The target is an FkbM methyltransferase domain-containing protein from the TACK group of archaea.

Target sequence: MAELSGSKDAPASRETVRLRHLKDQSSSYRKPFFQRLVHNYVHSNVTLIVKLGDLRVKFRPLSYDPIVIFSVLIRHIYGKIPANSVVVDVGAHIGTFSLHASLARSPTVLAFEPEPKNFELLRENLAINGLSGKVHAFKQAVWSRDEKRILFTSKGSAFHSFYPEKNGIGGTEPTDCVDINTILDPLNYPVLLKIDAEGSEYEIIPHINSINIGKISRIELEYHLGDPSRRIAFHSLLKWFSQKGFDVYLRHDVNVLSAFKKQQPQ

Its site combines an exposed strand, from Leu48 to Leu52, with a largely hydrophobic surface including Phe33, Phe34, Leu37, Phe59, Leu62, Pro66 and Phe70. The 84-residue minibinder pairs its own strand with the target's and covers that surface mainly with helix 4.

Starting binder: MDKKDKDFTIDIDDVLKFFDSKNIDDKVKIAKKFVKPTNDPDVLPAIAPFLFKLWLSFDEDTDEDEAEKQFEFIAKIFKKLMKD

The two are predicted to dock like this:
């Protein structure tokens, strides 16, 4: 088994904040506590707007949205977006990563979010930033085939997956799924693929065909290790990346995997 | 179409100054910027949970008991401000 290597850090001016986040055994452990605290104190459909530089983000303050805003738009957990990138945002949520990607020079952005309330906010966030014509949003879930599936949502609509949660409080939504290859087929190198799919990544990523793998320069993945079967699937996914010519870097404090396409030596 | 959006805007720089300030008077002064634009009874109670969630993102070393104390402290500040 190849050893998981820690990447050489890119020291940030906020090293103290990063070190404090690294002390937690897992940021995913903190997520369940945070969710319980929010749901125990207030339930509301109130939205607020936070201004971050030139961006305005409409969000639900009594949900997980503030954590997503911090992680994506302040900490930049998915890294810098190269100029002229084709960006595929799987699990776009309220649009934080798509907004971040839109700040790059001349990006093409396709955003996929199946949950109706998240998708409504995603579209609103594109509109209030003047990006409705530049970011192409789809109310679809990305999957390993085109089909209709039942999406399990969390209370407050902050999280969703195709898998019931262990302590499952939430609803269900029928949703249209689109095959990842259908999305990638018309695109050209370089593609940056961001995936936050709450467990579906283990089905989606290995399904990408060899032609479309050749289009992908980088994958940014939020991984989920909530049980033994997911840990096994994650291990298999690491092997898949290696076999398909990617260098993999893990950031356990934020559960993000970055996979970069290797240059072929010839 | 007549969804009453509560489009109350918070500047993230003010939020960061609130967390970085060292004394209560400065925290209260900064917090007043969050309160003064609205008297909407639905918006003001949501500001404290939002600040708490962002604070947790800065300081993930905090255990559950300490986190609840910090939440109550932030909520107390805003509850007092809403009575003014």
């Amino acid at each position: 088994m190849a050893e998981l290597s820690g990447s050489k850090d890119a020291p940030a001016s906020r090293e103290t904040v990063r070190l404090r986040h690294l002390k937690d055994q897992s940021s995913s452990y903190r997520k369940p506590f945070f969710q319980r605290l929010v749901h125990n104190y207030v339930h509301s459909n109130v939205t607020l707007i936070v201004k971050l530089g030139d961006l305005r983000v409409k969000f639900r303050p009594l949900s997980y949205d503030p954590i997503v805003i911090f992680s994506v738009l302040i900490r930049h957990i998915y890294g810098k977006i190269p100029a002229n990138s084709v960006v595929v945002d799987v699990g776009a949520h309220i649009g934080t990563f798509s907004l971040h990607a839109s700040l790059a020079r001349s990006p093409t952005v396709l955003a996929f979010e199946p949950e109706p309330k998240n998708f409504e906010l995603l579209r609103e966030n594109l509109a209030i930033n003047g990006l409705s014509g530049k970011v192409h949003a789809f109310k679809q879930a990305v999957w390993s085939r085109d089909e209709k599936r039942i999406l399990f949502t969390s209370k407050g609509s902050a999280f969703h997956s195709f898998y019931p949660e262990k302590n499952g409080i939430g609803g269900t939504e029928p949703t249209d799924c689109v095959d990842i290859n259908t999305i990638l087929d018309p695109l050209n190198y370089p593609v940056l693929l961001k995936i936050d799919a709450e467990g579906s990544e283990y089905e989606i990523i290995p399904h990408i065909n060899s032609i479309n793998i050749g289009k992908i320069s980088r994958i940014e993945l939020e991984y989920h290790l909530g049980d033994p079967s997911r840990r096994i699937a994650f291990h298999s996914l690491l092997k898949w990346f290696s076999q398909k010519g990617f260098d993999v870097y893990l950031r356990h404090d934020v559960n993000v995997l970055s996979a970069f396409k290797k240059q072929q030596p010839q | 179409m007549d969804k009453k959006d509560k489009d109350f805007t918070i500047d993230i720089d003010d939020v960061l100054k609130f967390f970085d300030s060292k004394n209560i008077d400065d925290k209260v002064k900064i917090a007043k910027k969050f309160v003064k634009p609205t008297n909407d009874p639905d918006v003001l109670p949501a500001i404290a949970p939002f600040l708490f969630k962002l604070w947790l993102s800065f300081d993930e070393d905090t255990d559950e008991d300490e986190a609840e104390k910090q939440f109550e402290f932030i909520a107390k500040i805003f509850k007092k401000l809403m009575k003014d």

All structures and binding effects here are computed, and none has been measured. Each step changes the parent, the best design so far. Changed residues are always the binder's, and the partners they contact are the target's.

## Step 1

Problem: Lys3 in helix 1 has no stable partner, while Ile10 in the strand forms backbone hydrogen bonds with Ile49 and Lys51. What does p.Lys3His + p.Ile10Glu do?

Solution: The variant ranks worse, with no reliable binding pose, and the parent stays. Glutamate may suit this hydrophobic strand pairing poorly.

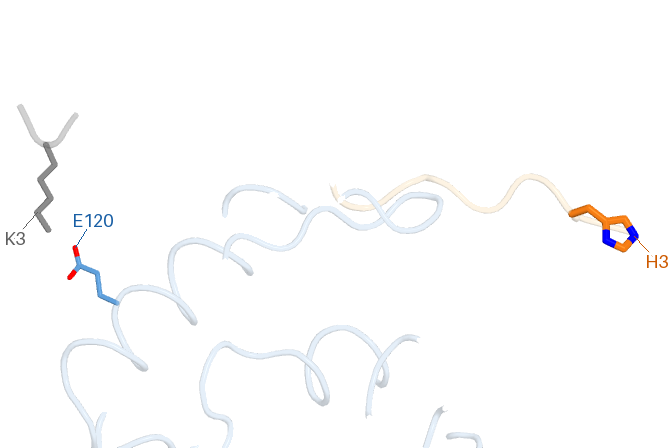
p.Lys3His on the parent's pose near target Glu120, with the old side chain gray, the new orange and target residues blue. The close-ups each come from a single predicted structure, whose polar contacts are dashed; the description keeps to bonds found in a majority of the models.

## Step 2

Problem: Lys53 in helix 4 touches Phe34, Leu62 and Pro66 and hydrogen-bonds to the backbone of Pro61 and Ser63. Phe71 in helix 5 grazes Tyr41. How does p.Lys53Ala + p.Phe71Gln fare?

Solution: The pair is predicted to be tolerated, without displacing the parent. In a shifted pose, Ala53 keeps only Pro66 and Gln71 brushes Leu37. Lysine's hydrogen bonds appear dispensable here.

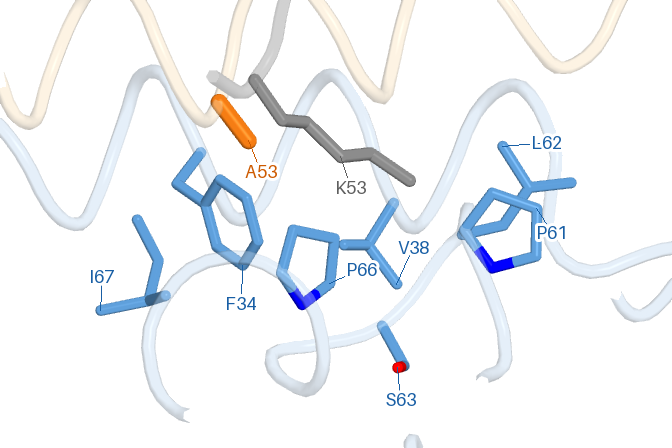
p.Lys53Ala with target Phe34, Pro61, Leu62, Ser63 and Pro66.

## Step 3

Problem: Asp11 in the strand forms a salt bridge with Lys51, Phe52 in helix 4 rests on Leu37, and Glu68 in helix 5 lacks a steady partner. What follows from p.Asp11Gly + p.Phe52Tyr + p.Glu68Asp?

Solution: The set is predicted to be damaging and is dropped. No dependable pose emerges, perhaps because glycine removes the salt bridge and loosens the strand.

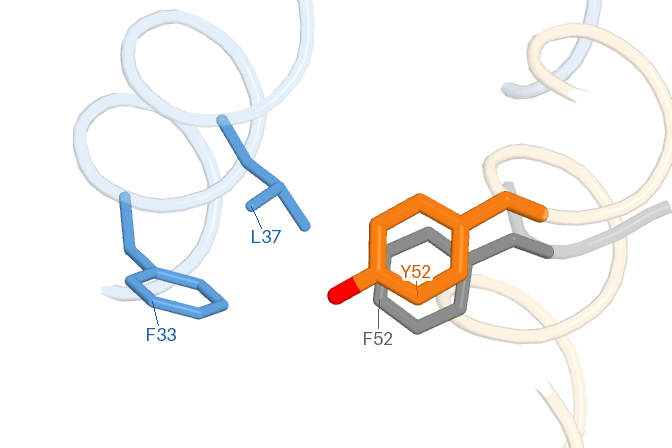
p.Phe52Tyr on the parent's pose, with target Phe33 and Leu37.

## Step 4

Problem: Asp11 pairs with Lys51. In helix 4, Phe50 lies against Phe59 and Pro66, and Leu56 against Phe34. How does p.Asp11Met + p.Phe50Leu + p.Leu56Phe compare?

Solution: It ranks worse and is discarded, its placement uncertain. Losing either the charge pair or the ring at position 50 could be responsible.

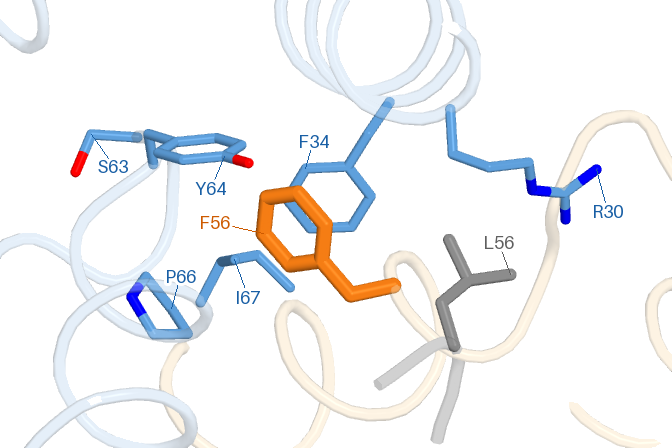
p.Leu56Phe on the parent's pose, with target Arg30, Phe34 and Pro66.

## Step 5

Problem: Ile10 pairs with the target strand, and Phe50 contacts Phe59 and Pro66. What is the effect of p.Ile10Tyr + p.Phe50Ala?

Solution: The prediction is damaging, with no trustworthy pose, so the parent remains. Alanine probably leaves a gap where the ring sat, though tyrosine may also disturb the strand.

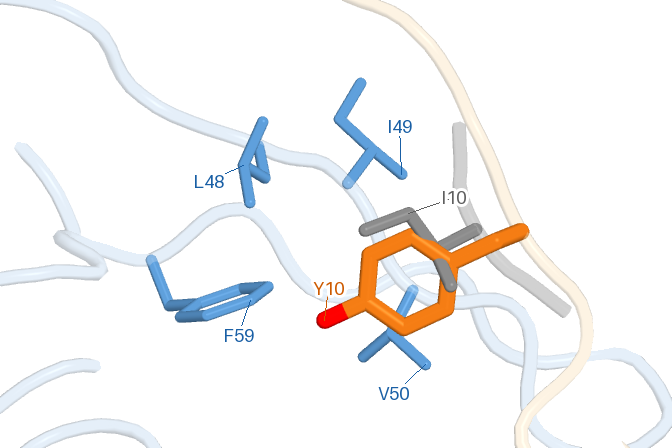
p.Ile10Tyr with target Leu48, Ile49, Val50 and Phe59.

## Step 6

Problem: Lys3 and Glu68 make no lasting contact, whereas Phe50 meets Phe59 and Pro66. Where does p.Lys3Leu + p.Phe50Leu + p.Glu68Phe rank?

Solution: It ranks worse, lacks a clear pose and is set aside. Only position 50 is at the interface, suggesting that leucine cannot stand in for the flat aromatic ring.

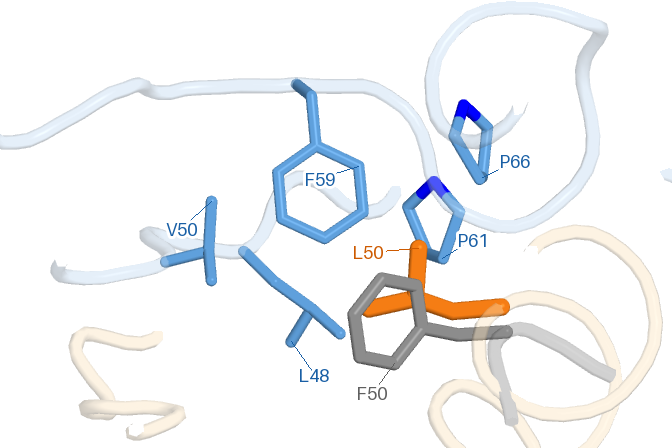
p.Phe50Leu on the parent's pose, with target Val50, Phe59 and Pro66.

## Step 7

Problem: Phe50 sits on Phe59 and Pro66, and Phe71 skims Tyr41. What happens with p.Phe50Lys + p.Phe71Met?

Solution: These changes are predicted to be damaging and are not kept. The binder has no settled placement, plausibly because burying lysine's charge among nonpolar groups is costly.

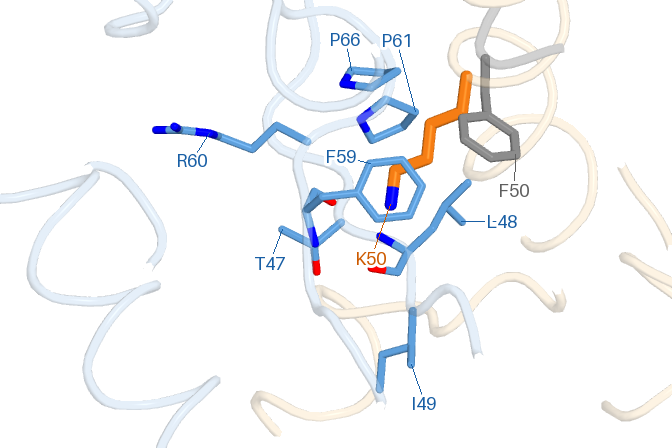
p.Phe50Lys on the parent's pose, with target Leu48, Phe59 and Pro66.

## Step 8

Problem: Asp5 in helix 1 forms a salt bridge with Lys58 but lies near the like-charged Glu124. The backbone of loop residue Thr62 hydrogen-bonds to Arg30. What does p.Asp5Tyr + p.Thr62Tyr do?

Solution: The ranking is essentially unchanged, and the parent stays. The pose moves, with Tyr5 meeting Thr47 and Tyr62 grazing Lys23 and Gln25. New packing and relieved repulsion may offset the lost contacts, including binder Glu64's salt bridge with Arg36.

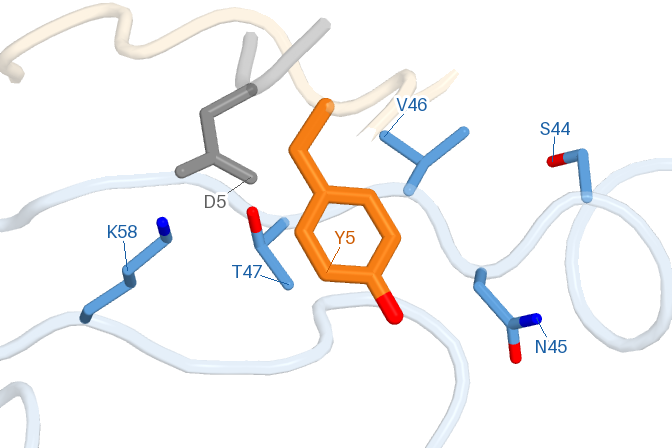
p.Asp5Tyr, with the old binder on the new pose, near target Thr47 and Lys58.

## Step 9

Problem: Asp11 pairs with Lys51. In helix 5, Glu64 touches Phe33 and bridges to Arg36, while Glu72 has no steady partner. How does p.Asp11Lys + p.Glu64Asp + p.Glu72Gly fare?

Solution: The variant ranks worse and is rejected, with no convincing pose. Lys11 would face another positive charge, and glycine may weaken the helix.

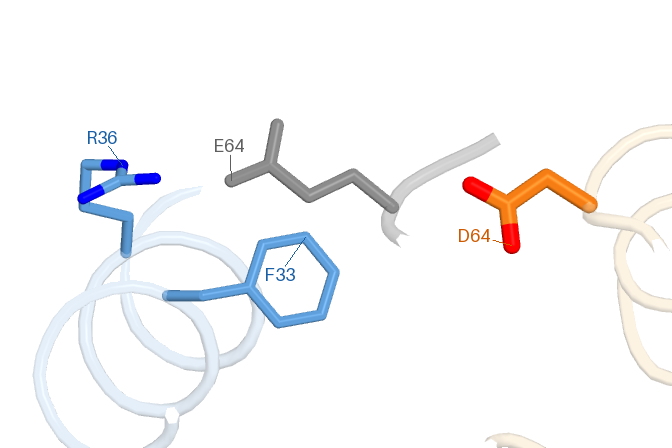
p.Glu64Asp on the parent's pose, with target Phe33 and Arg36.

## Step 10

Problem: Lys6 in helix 1 brushes Thr47, and Pro49 in helix 4 rests against Leu62. What follows from p.Lys6Arg + p.Pro49Ile?

Solution: The variant ranks far better and becomes the parent. Arg6 has no stable partner, and Ile49 keeps the Leu62 contact. Binder Leu56 gains Arg30, while binder Lys53 loses its packing with Leu62. Isoleucine may fill the hydrophobic surface better and regularize the helix, but the contacts hardly explain so large a gain, and neither change is tested alone.

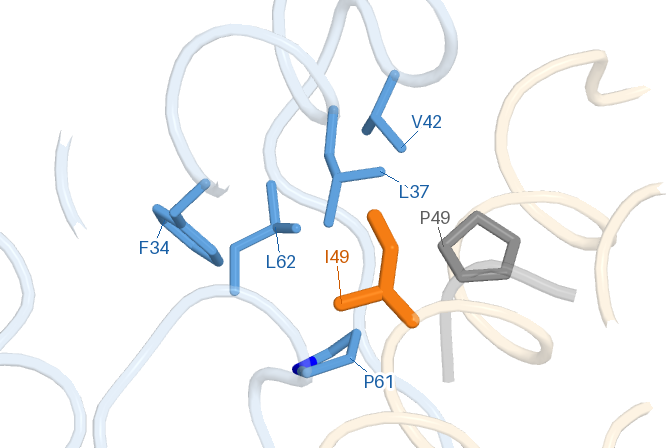
p.Pro49Ile with target Phe34, Leu37 and Leu62.

## Step 11

Problem: Ile10 bonds to the backbone of Ile49 and Lys51, and Phe71 now lies against Leu37 and Tyr41. How does p.Ile10Met + p.Phe71Val compare?

Solution: It ranks worse, so the parent holds. Met10 keeps the hydrogen bonds and adds Leu48 and Phe59, while Val71 touches Phe33 instead. Losing the strand-favoring isoleucine, or the ring's packing, may outweigh these additions.

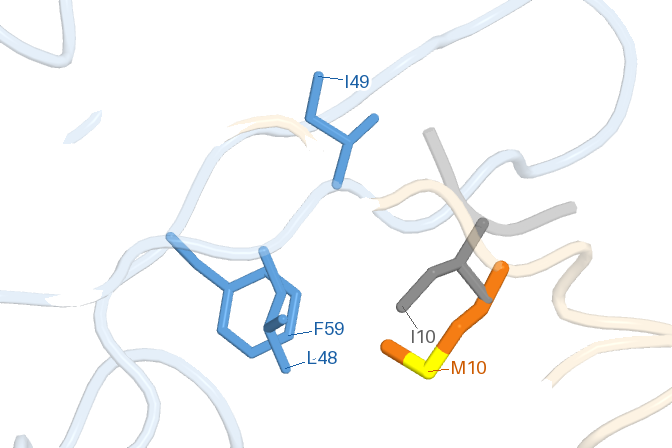
p.Ile10Met with target Leu48, Ile49 and Phe59.

## Step 12

Problem: Ala75 and Lys79 in helix 5 have no steady contact with the target. What is the effect of p.Ala75Glu + p.Lys79Tyr?

Solution: The pair is predicted to be advantageous and is carried forward. The pose shifts, letting Glu75 lie against Phe34 and Gln35 and hydrogen-bond to the latter, while Tyr79 grazes Pro32 and Phe33. Binder Asp42 and Pro45 gain Tyr41 and Leu37, respectively. This wider coverage may outweigh the packing lost further along helix 4.

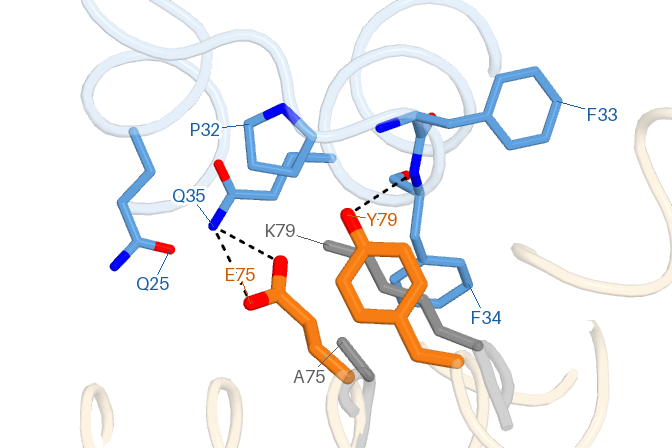
p.Ala75Glu + p.Lys79Tyr, with the old binder on the new pose, near target Phe33, Phe34 and Gln35.

## Step 13

Problem: Neither Leu16 in helix 2 nor Asn39 in a loop has a lasting partner. Where does p.Leu16Val + p.Asn39Lys rank?

Solution: It ranks worse and is dropped. Neither new residue engages the target, yet the pose moves and binder Asp42 loses its hydrogen bond to Ser44. The effect is presumably indirect, through the binder's fold.

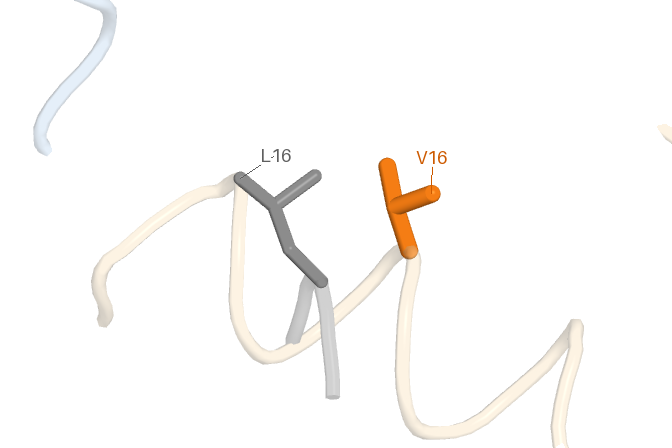
p.Leu16Val, with no target residue near enough to draw.

## Step 14

Problem: In helix 4, Asp42 touches Tyr41 and Val46 and hydrogen-bonds to Ser44, and Phe58 rests on Phe70. Tyr79 skims Pro32 and Phe33. What does p.Asp42Asn + p.Phe58Asp + p.Tyr79Lys do?

Solution: The set is predicted to be damaging, leaving the parent in place. In a shifted pose, Asn42 touches Ser44 without the hydrogen bond, Asp58 just reaches Arg14, and Lys79 meets Phe33. New backbone bonds to Thr47 apparently cannot make up for losses that include the aromatic packing with Phe70.

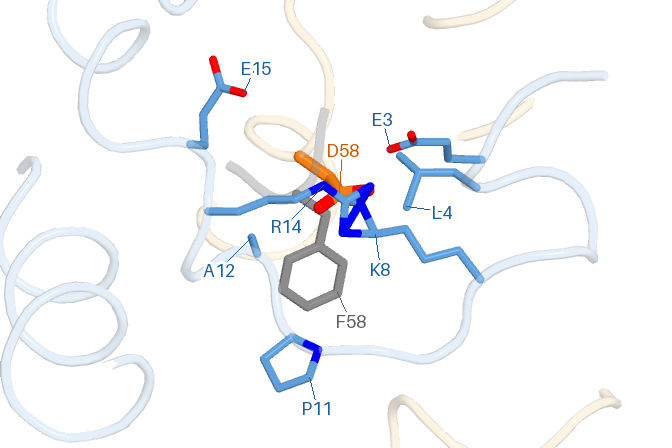
p.Phe58Asp, with the old binder on the new pose, near target Pro11, Arg14 and Glu15.

## Step 15

Problem: Phe8 in helix 1 forms a backbone bond with Ile49. Leu56 now touches Arg18, and its backbone bonds to Arg14. Ile77 in helix 5 has no steady partner. How does p.Phe8Lys + p.Leu56Glu + p.Ile77Val fare?

Solution: The variant ranks better and takes over as parent. Lys8 keeps the backbone bond and lies along Leu48, Glu56 forms a salt bridge with Arg20, and Val77 stays unengaged. The pose shifts, bringing binder Met1 to Arg56, Asp5 to Ile49 and Ala46 to Val46. An acid plausibly suits this arginine-rich edge, although the credit cannot be divided.

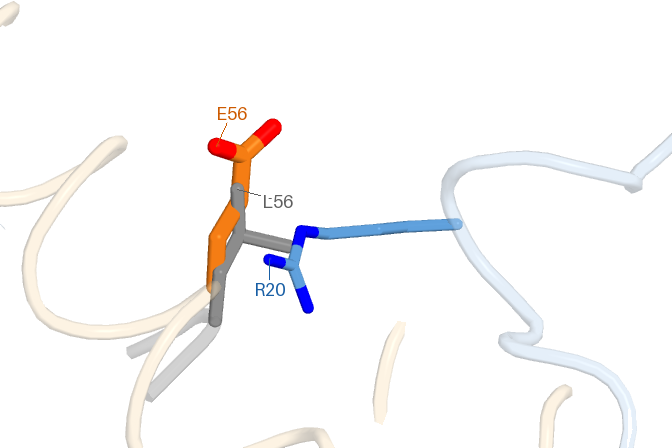
p.Leu56Glu, with the old binder on the new pose, near target Arg20.

## Step 16

Problem: Asp7 in helix 1 makes no stable contact. Asp42 nestles against Tyr41, Ser44 and Val46, hydrogen-bonding to Ser44. What happens with p.Asp7Ile + p.Asp42Asn?

Solution: The prediction is damaging, and the parent is retained. The pose moves and Ile7 reaches Ile49, but Asn42 merely touches Ser44. As in step 14, the neutral amide may be a poorer hydrogen-bond acceptor than the carboxylate.

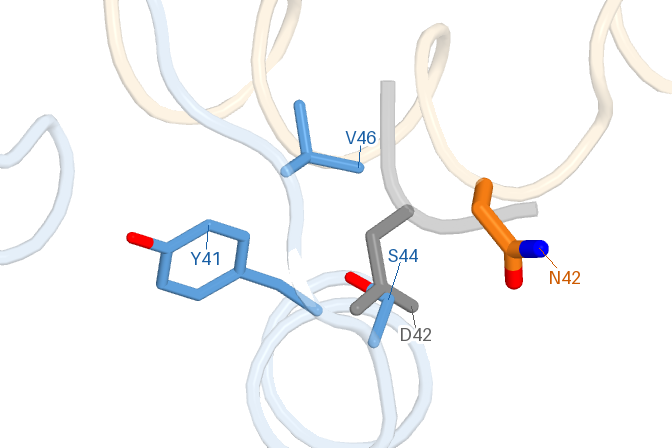
p.Asp42Asn with target Tyr41, Ser44 and Val46.

## Step 17

Problem: Thr9 in the strand touches Ile49, and Ala46 in helix 4 fits among Val46, Leu48 and Pro61. How does p.Thr9Ile + p.Ala46Gly compare?

Solution: It ranks worse and is not adopted. In a shifted pose, Ile9 still meets Ile49, but Gly46 only skims Leu48 and Pro61. Removing the methyl group probably leaves a hollow and loosens the helix.

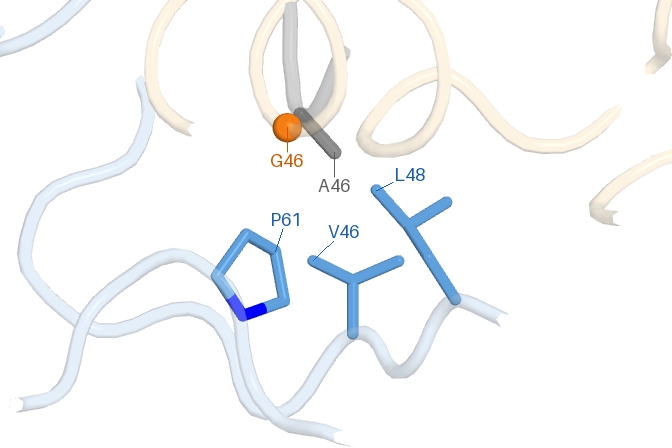
p.Ala46Gly with target Val46, Leu48 and Pro61.

## The resulting design

The best design comes from step 15 and carries p.Lys6Arg + p.Phe8Lys + p.Pro49Ile + p.Leu56Glu + p.Ala75Glu + p.Ile77Val + p.Lys79Tyr. It ranks far better than the start, and its interface is predicted with confidence.

Final binder: MDKKDRDKTIDIDDVLKFFDSKNIDDKVKIAKKFVKPTNDPDVLPAIAIFLFKLWESFDEDTDEDEAEKQFEFIEKVFYKLMKD

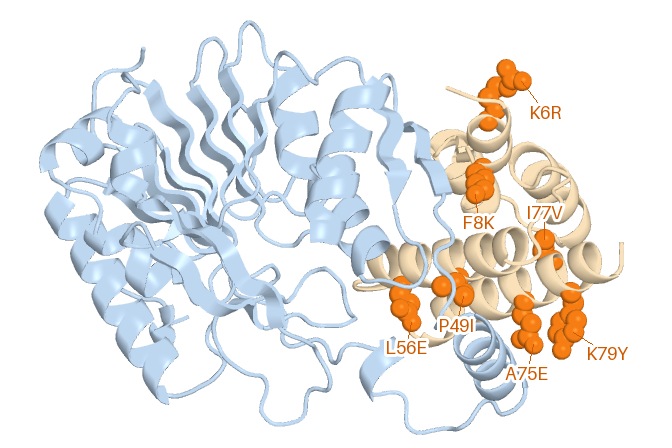
The final complex, with the target pale blue, the binder pale orange and side chains differing from the start as orange spheres.

## What this target wants

The predictions favor a binder that pairs its backbone with target Ile49 and Lys51, using isoleucine at binder positions 10 and 12 and an aspartate at 11 for Lys51.

Along helix 4, they favor nonpolar side chains: a small Ala46 by Pro61, a branched Ile49 against Leu37, Val38 and Leu62, an aromatic Phe50 on Val50, Phe59 and Pro66, and Phe58 on Phe70 and Ile74. Acids suit its ends, with binder Asp42 bonding to Ser44, Glu56 to Arg20, and Glu60 to Arg18 and Arg75. In helix 5, Glu75 and Tyr79 cover target Phe33.

The predictions argue against replacing binder Ile10, Asp11, Asp42 or Phe50, since every variant doing so ranks worse, and more tentatively against glycine at 46 or a charge at 58. Because changes always come in groups, each of these preferences is an inference.